# Editing a minibinder against a bacterial DUF3408 domain-containing protein

Target, a DUF3408 domain-containing protein: MEKKDNLSLYRETFLKKTHYTARDGKQVYIPVVYHEKMLKIVQLICSNRVNISDLLCNMLEEHFRTHGEELKALYEEALLKNMEL

Starting binder: SSYPQKSFSATVEDEDGQLWKFDAQVQRDEDNPDDFEVNTAAIVPVDENGEYLSDFVKIVTNNGAKISDYADNPVIKLALEENADKIRALLAQ

The two are predicted to dock like this:
């Protein structure tokens, strides 16, 4: 059912374990308020089945999946503008 | 790893006396169950009451990392070394 599907879709999209296992992971500085929210998600909603690295990766993947065409168009605009020199 | 992942938190003091809140997500190593992996590690400076001294937390996303992989993050490495026995005990539950 479509209404019940919204929570299931959210879990499948954002609250899944990833297979990225890089010892050379990157460092980021995240606002404290967002780190606290991410800790609550992974600890309380996910019972530590996922970690903050998984959550961040899932959010980025979904962003590029849903907005990748806009980003591509903006990139091509920038390339064309620079080539008109 | 297939082992359950757990959250660990501690306060650590660096060599200059600065306190840090340390948060990590850890799990037993698949190949060496007496060892552990550090999948996410985070530090933020705090005062003696645990209040944040920064608006930003440093997060290292390093799934499968060992303590030795944190040589470039001395406060994180210190936190892991000082709490390694507690982390192993947490993961043995």
């Amino acid at each position: 059912m479509e209404k019940k599907d919204n929570l299931s879709l959210y879990r499948e999209t954002f609250l899944k374990k990833t297979h990225y296992t890089a010892r050379d992971g990157k460092q980021v500085y995240i606002p404290v308020v967002y780190h606290e929210k991410m800790l609550k998600i992974v600890q309380l909603i996910c019972s530590n089945r996922v970690n903050i690295s998984d959550l961040l990766c899932n959010m980025l993947e979904e962003h590029f999946r849903t907005h990748g065409e806009e980003l591509k168009a903006l990139y091509e605009e920038a390339l064309l503008k620079n080539m008109e020199l | 790893s297939s082992y359950p992942q757990k959250s660990f938190s501690a306060t650590v003091e660096d060599e200059d006396g600065q306190l840090w809140k340390f948060d990590a997500q850890v799990q037993r190593d698949e190949d060496n169950p007496d060892d552990f992996e550090v999948n996410t590690a985070a530090i933020v400076p705090v005062d003696e009451n645990g209040e944040y001294l920064s608006d930003f937390v440093k997060i290292v996303t390093n799934n499968g990392a060992k303590i030795s992989d944190y040589a470039d993050n001395p406060v994180i490495k210190l936190a892991l070394e000082e709490n390694a026995d507690k982390i192993r005990a947490l993961l043995a539950q």

All structures and binding changes here are computed predictions, not measurements.

## The binder's fifth strand and outlying contacts

Round 1. Is Phe56Tyr, in the binder's fifth strand, beneficial, detrimental or neutral?

Prediction: Neutral. Either ring rests against target Tyr29 and Pro31, and the added hydroxyl finds no partner. The starting design remains the baseline.

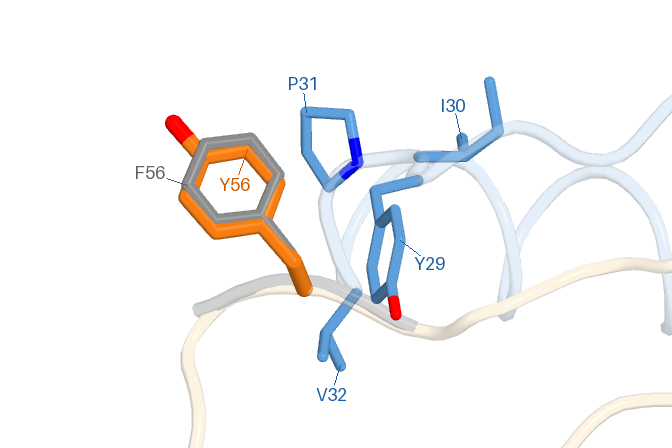
Phe56Tyr beside target Tyr29, Ile30, Pro31 and Val32, with the old side chain gray, the new one orange and target residues blue. These views use one predicted model apiece and draw its polar contacts as dashes; the text counts only contacts that most of the models share.

Round 2. Is the loop variant Gln5Glu/Ala65His an improvement over the baseline?

Prediction: No, a step backward, with no reliable bound structure. Gln5 hydrogen-bonds to target Asn51 and the Asn48 backbone, while Ala65 has no steady contact. Glutamate cannot donate hydrogen bonds as glutamine does, which may matter, but neither edit is tested alone. Both are dropped.

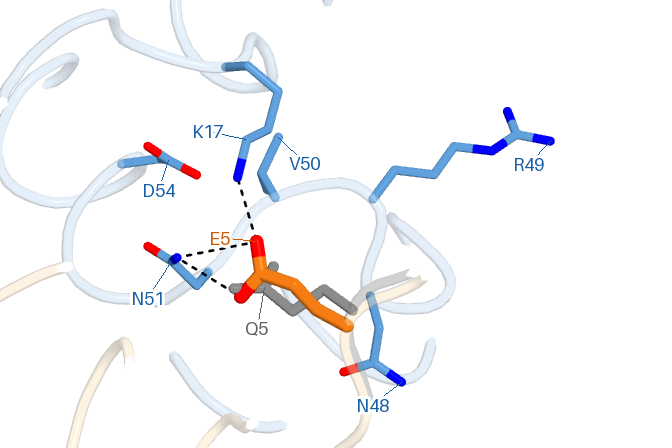
Gln5Glu near target Asn48, Arg49, Val50 and Asn51.

Round 3. Does Ser7Ile/Asp23Pro/Val57Glu, spread over three strands, improve binding, or is it a liability?

Prediction: A large liability, leaving the binder's placement uncertain. Ser7 hydrogen-bonds to target Gln43 and Asn48, Asp23 touches target His35, and Val57 nestles against target Val32 and His35. Proline could disrupt its strand, and glutamate brings charge to a largely nonpolar contact. Blame cannot be divided, and none is kept.

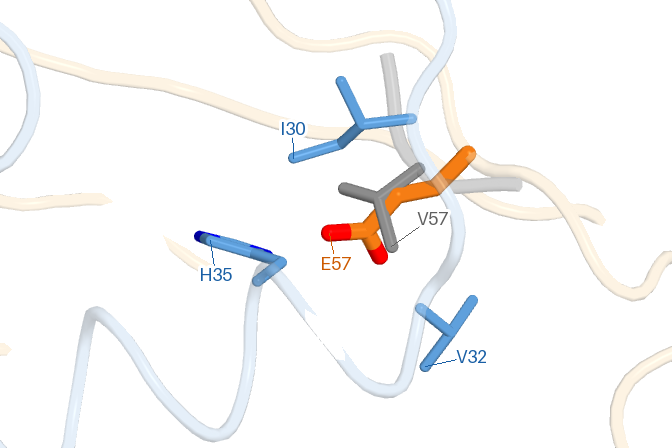
Val57Glu with target Ile30, Val32 and His35.

Round 4. Does Gln5Leu/Asp23Thr/Asn62Trp tend to improve or spoil binding?

Prediction: It tends to spoil it. Leu5 trades hydrogen bonds for contact with target Asn48, Val50 and Asn51, and Thr23 only grazes target His35. Trp62 covers the target's loop at Ala22, Arg23 and Gly25 but loses asparagine's bond to the Asp24 backbone. The new packing may not repay the lost polar contacts. The baseline stands.

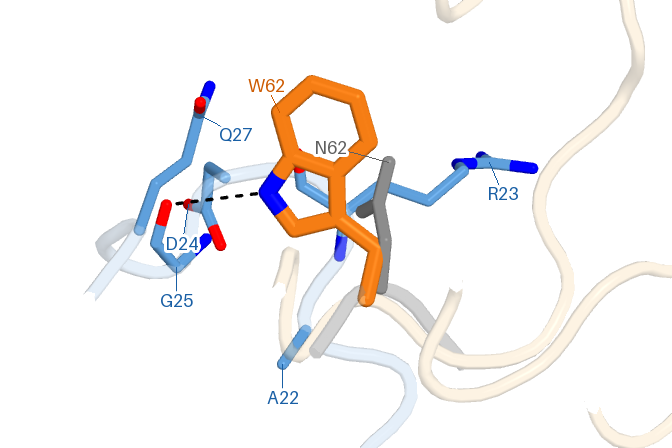
Asn62Trp against target Ala22, Arg23, Asp24 and Gly25.

## The strand pairing and its surroundings

Round 5. Which label fits Val57Asn: beneficial, detrimental or neutral?

Prediction: Detrimental. Asparagine preserves the backbone pairing with target Ile30 and the contacts with Val32 and His35, even adding a hydrogen bond to His35. Valine stays, probably better suited because it favors strands and costs less to bury.

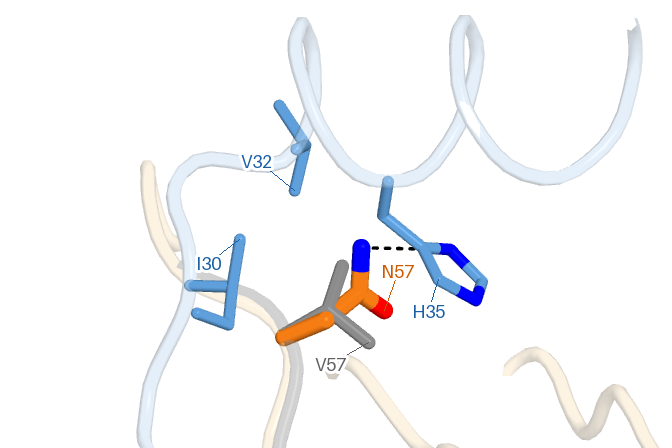
Val57Asn with target Ile30, Val32 and His35.

Round 6. Is Asp55Gln, in the loop before the fifth strand, an improvement?

Prediction: No, it's on par. Both residues bond to target Val32 backbone to backbone, which needs no particular side chain. Asp55 stays.

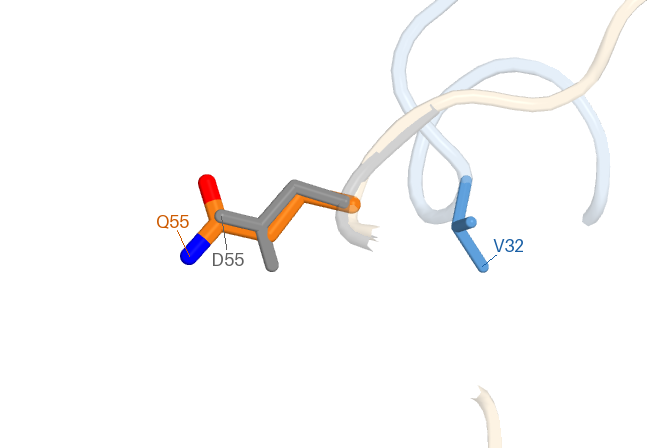
Asp55Gln beside target Val32.

Round 7. Does the loop edit Asp69Tyr help binding, or is it a liability?

Prediction: Neither; it's neutral. A salt bridge to target Arg23 gives way to hydrogen bonds with the backbone of target Ala22 and Gly25. The exchange appears even, and Asp69 remains.

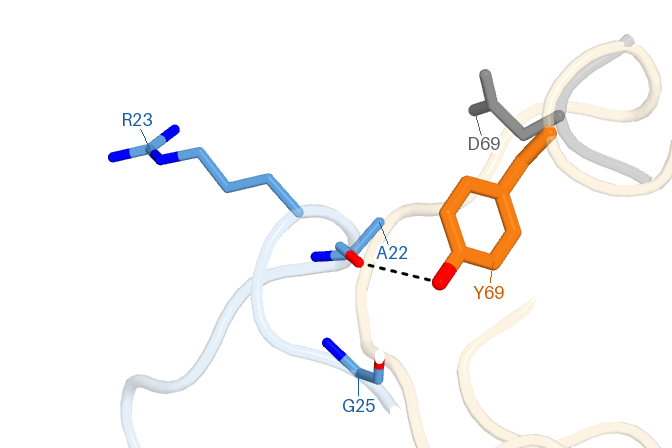
Asp69Tyr near target Ala22, Arg23 and Gly25.

Round 8. Would Gln25Asn/Asp55Met/Lys58Phe tend to improve or spoil binding?

Prediction: It tends to spoil it, and no dependable complex emerges. In the baseline, Gln25 reaches from the second strand to the target's Ile52 backbone, Asp55 pairs with target Val32, and Lys58 hydrogen-bonds to target Gln27 while lying along Tyr29. Asparagine may fall short, and phenylalanine cannot make lysine's bond, but the cause is unresolved. All are discarded.

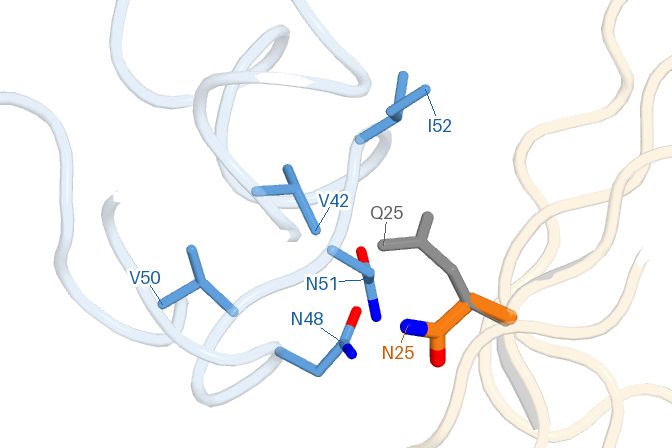
Gln25Asn near target Asn48, Val50, Asn51 and Ile52.

Round 9. Is Lys58Gln/Thr61Glu beneficial, detrimental or neutral?

Prediction: Strongly detrimental, without a trustworthy binding arrangement. The edits replace the lysine beside target Gln27 and Tyr29 and the loop threonine touching target Ser53. Glutamate may sit poorly near the nonpolar target Val28 and Leu56, though the lysine's loss could also matter. Neither is kept.

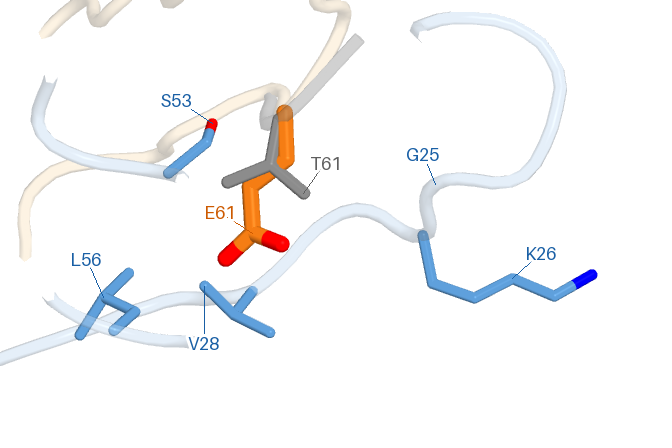
Thr61Glu among target Lys26, Val28, Ser53 and Leu56.

## Side chains along the fifth strand

Round 10. Is Ile59Leu an improvement over the baseline?

Prediction: Yes, an improvement. Backbone pairing with target Val28 holds, while the side chain shifts from target Ile30 and His35 to Val28 and Ile52. Leucine branches farther from the backbone, which may fit this hydrophobic patch better. It joins the baseline.

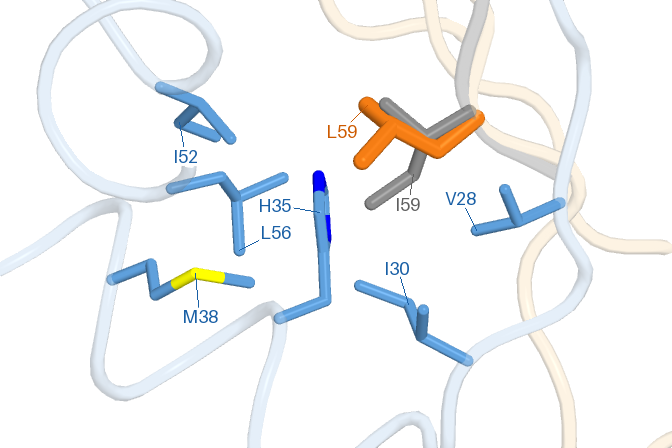
Ile59Leu among target Val28, Ile30, His35 and Ile52.

Round 11. Does Asn39Ser/Val57His improve binding, or is it a liability?

Prediction: A severe liability, with no well-defined complex. Asn39, in the third strand, only brushes target Asn51, whereas Val57 sits against target Val32 and His35. Given round 5, the bulkier, polar histidine is the likelier cause, though it is not isolated. Both edits are set aside.

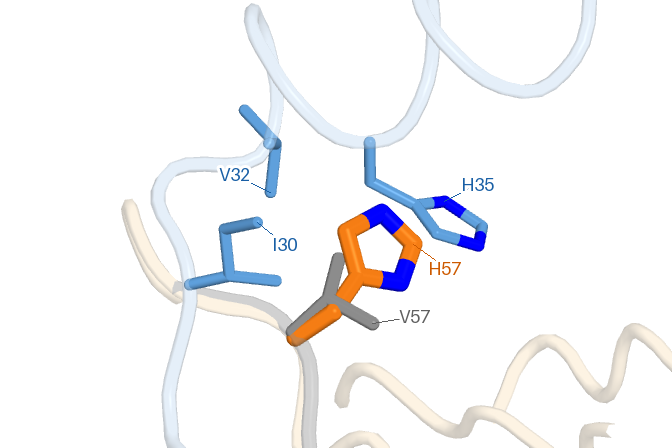
Val57His with target Ile30, Val32 and His35.

Round 12. With Leu59 in place, does Phe56Tyr tend to improve or spoil binding?

Prediction: It seems to do neither. Both rings lie over target Tyr29, Ile30 and Pro31. Binder Asp69 regains its salt bridge to target Arg23 without clear benefit, so Phe56 stays.

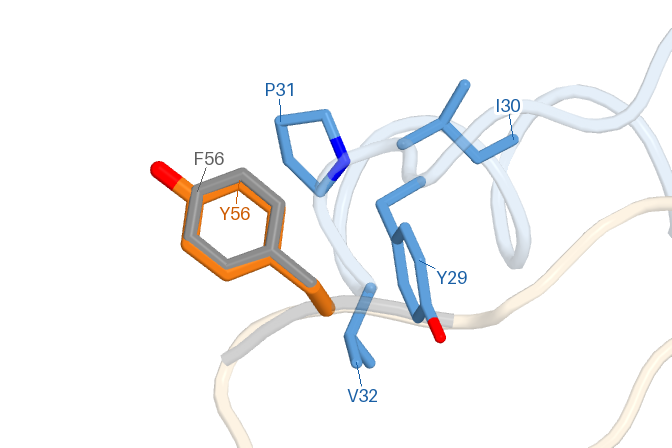
Phe56Tyr beside target Tyr29, Ile30, Pro31 and Val32.

## The loops around target Ala22 and Ser53

Round 13. How would you label Asn63Ile: beneficial, detrimental or neutral?

Prediction: Beneficial. Asparagine's hydrogen bonds to target Asn51 and the Tyr20 backbone disappear. Isoleucine keeps contact with target Thr21, reaches Ser53 and pairs its backbone with Ala22. A branched nonpolar residue may seat this loop better, and it carries forward.

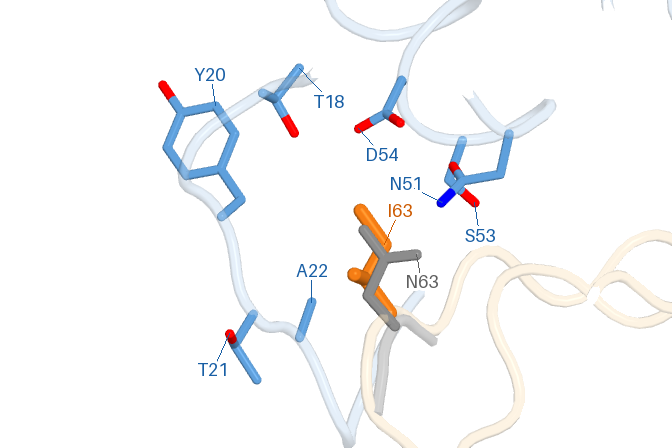
Asn63Ile among target Tyr20, Thr21, Ala22, Asn51 and Ser53.

Round 14. Is Thr40Asp/Thr61Leu an improvement?

Prediction: Yes, it improves on the baseline. Asp40 keeps threonine's bonds to target Ser53 and adds one to the Ile52 backbone, at the start of a helix, where a carboxylate is often welcome. Leu61 gives up threonine's other hydrogen bonds but retains backbone pairing with target Lys26 and meets Val28. Either edit could be responsible, and both are adopted.

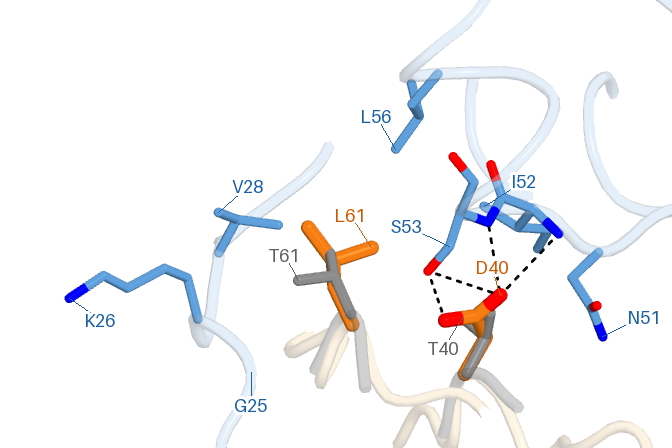
Thr61Leu and Thr40Asp with target Lys26, Val28, Ile52 and Ser53.

Round 15. Does Leu61Arg improve binding, or is it a liability?

Prediction: A major liability. The backbone bond to target Lys26 survives, but contact with Val28 is lost, and binder Gln5 and Gln25 stop hydrogen-bonding to target Asn51. A long, charged side chain probably suits this partly hydrophobic site poorly. Leu61 stays.

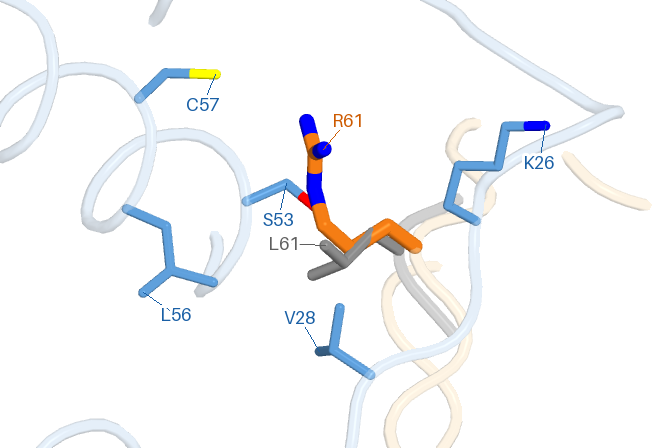
Leu61Arg near target Lys26, Val28, Ser53 and Leu56.

Round 16. Does Ser7Ala/Leu61Met/Ile63Val tend to improve or spoil binding?

Prediction: It tends to improve it. Ala7 still touches target Gln43 but lacks serine's hydrogen bonds. Met61 leaves target Val28 for Tyr20, Ser53 and Leu56, adding a backbone bond to Tyr20. Val63 turns from target Asn51 and Ser53 toward Tyr20, keeping its pairing with Ala22. Shared packing around that tyrosine may explain the gain, though no edit is isolated. All three enter the baseline.

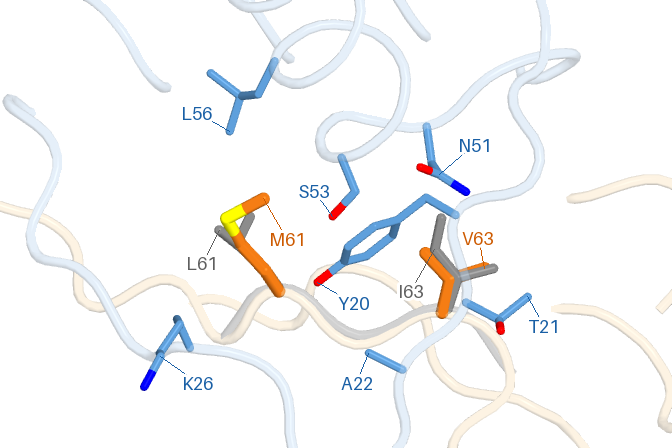
Leu61Met and Ile63Val with target Tyr20, Ala22, Ser53 and Leu56.

Round 17. Is Val60Thr/Asn62Leu/Val63Met beneficial, detrimental or neutral?

Prediction: Highly detrimental. Thr60 touches target Gln27 as valine does. Leu62 loses asparagine's bonds to the backbone of target Asp24 and Gly25, and Met63 abandons target Tyr20 and Ala22 for Asn51. The loop's grip seems to loosen, though the individual effects are unknown. The baseline holds.

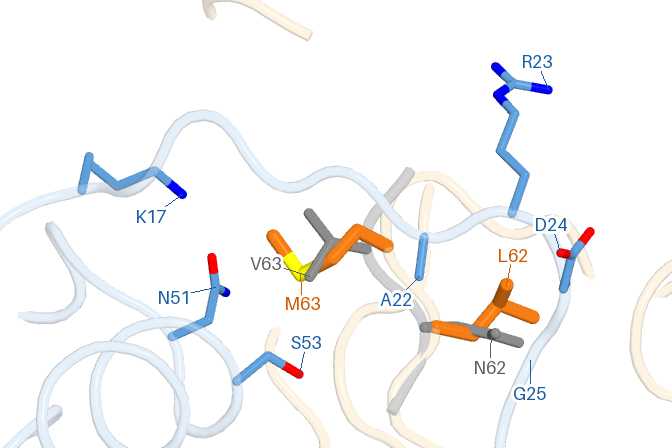
Val63Met and Asn62Leu near target Ala22, Arg23, Asp24, Gly25 and Asn51.

## The loop beside target Val32

Round 18. Is Asp55Tyr an improvement over the baseline?

Prediction: No, it's a step backward. The backbone bond to target Val32 is unchanged, so local contacts do not explain the loss. Farther away, binder Asn62 and Ala65 lose some contact with the target's loop from Ala22 to Asp24. Asp55 stays.

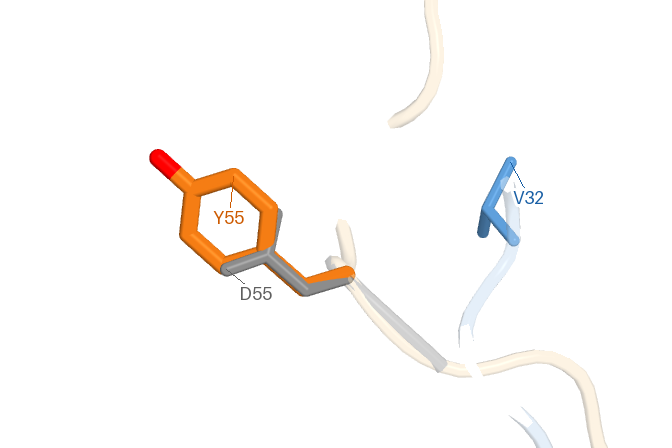
Asp55Tyr beside target Val32.

## What the target wants

The best design comes from round 16 and carries Ser7Ala/Thr40Asp/Ile59Leu/Thr61Met/Asn63Val. It is predicted to bind far better than the start, with a confidently modelled interface.

Final binder: SSYPQKAFSATVEDEDGQLWKFDAQVQRDEDNPDDFEVNDAAIVPVDENGEYLSDFVKLVMNVGAKISDYADNPVIKLALEENADKIRALLAQ

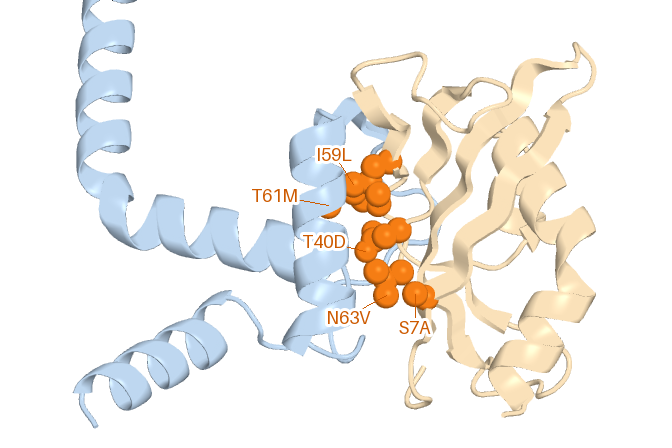
The final complex, with the target pale blue, the binder pale orange and side chains that differ from the start as orange spheres.

The predictions favor a binder that extends the target's strand, with binder positions 55, 57, 59, 61 and 63 pairing by backbone with target Val32, Ile30, Val28, Lys26 and Ala22. They favor nonpolar side chains along this stretch: valine at 57, leucine at 59, methionine or leucine at 61, and valine or isoleucine at 63. Either phenylalanine or tyrosine serves at 56.

Polar residues accompany this core in the favored design: binder Asp40 at target Ile52 and Ser53, Asn62 at the Asp24 and Gly25 backbone, Lys58 at Gln27, and Gln5 and Gln25 at Asn48. Their support comes only from combined edits. The salt bridge from binder Asp69 appears replaceable.

The predictions argue against polar residues at binder position 57, charge at 61 and tyrosine at 55, and more tentatively against large nonpolar replacements for Asn62.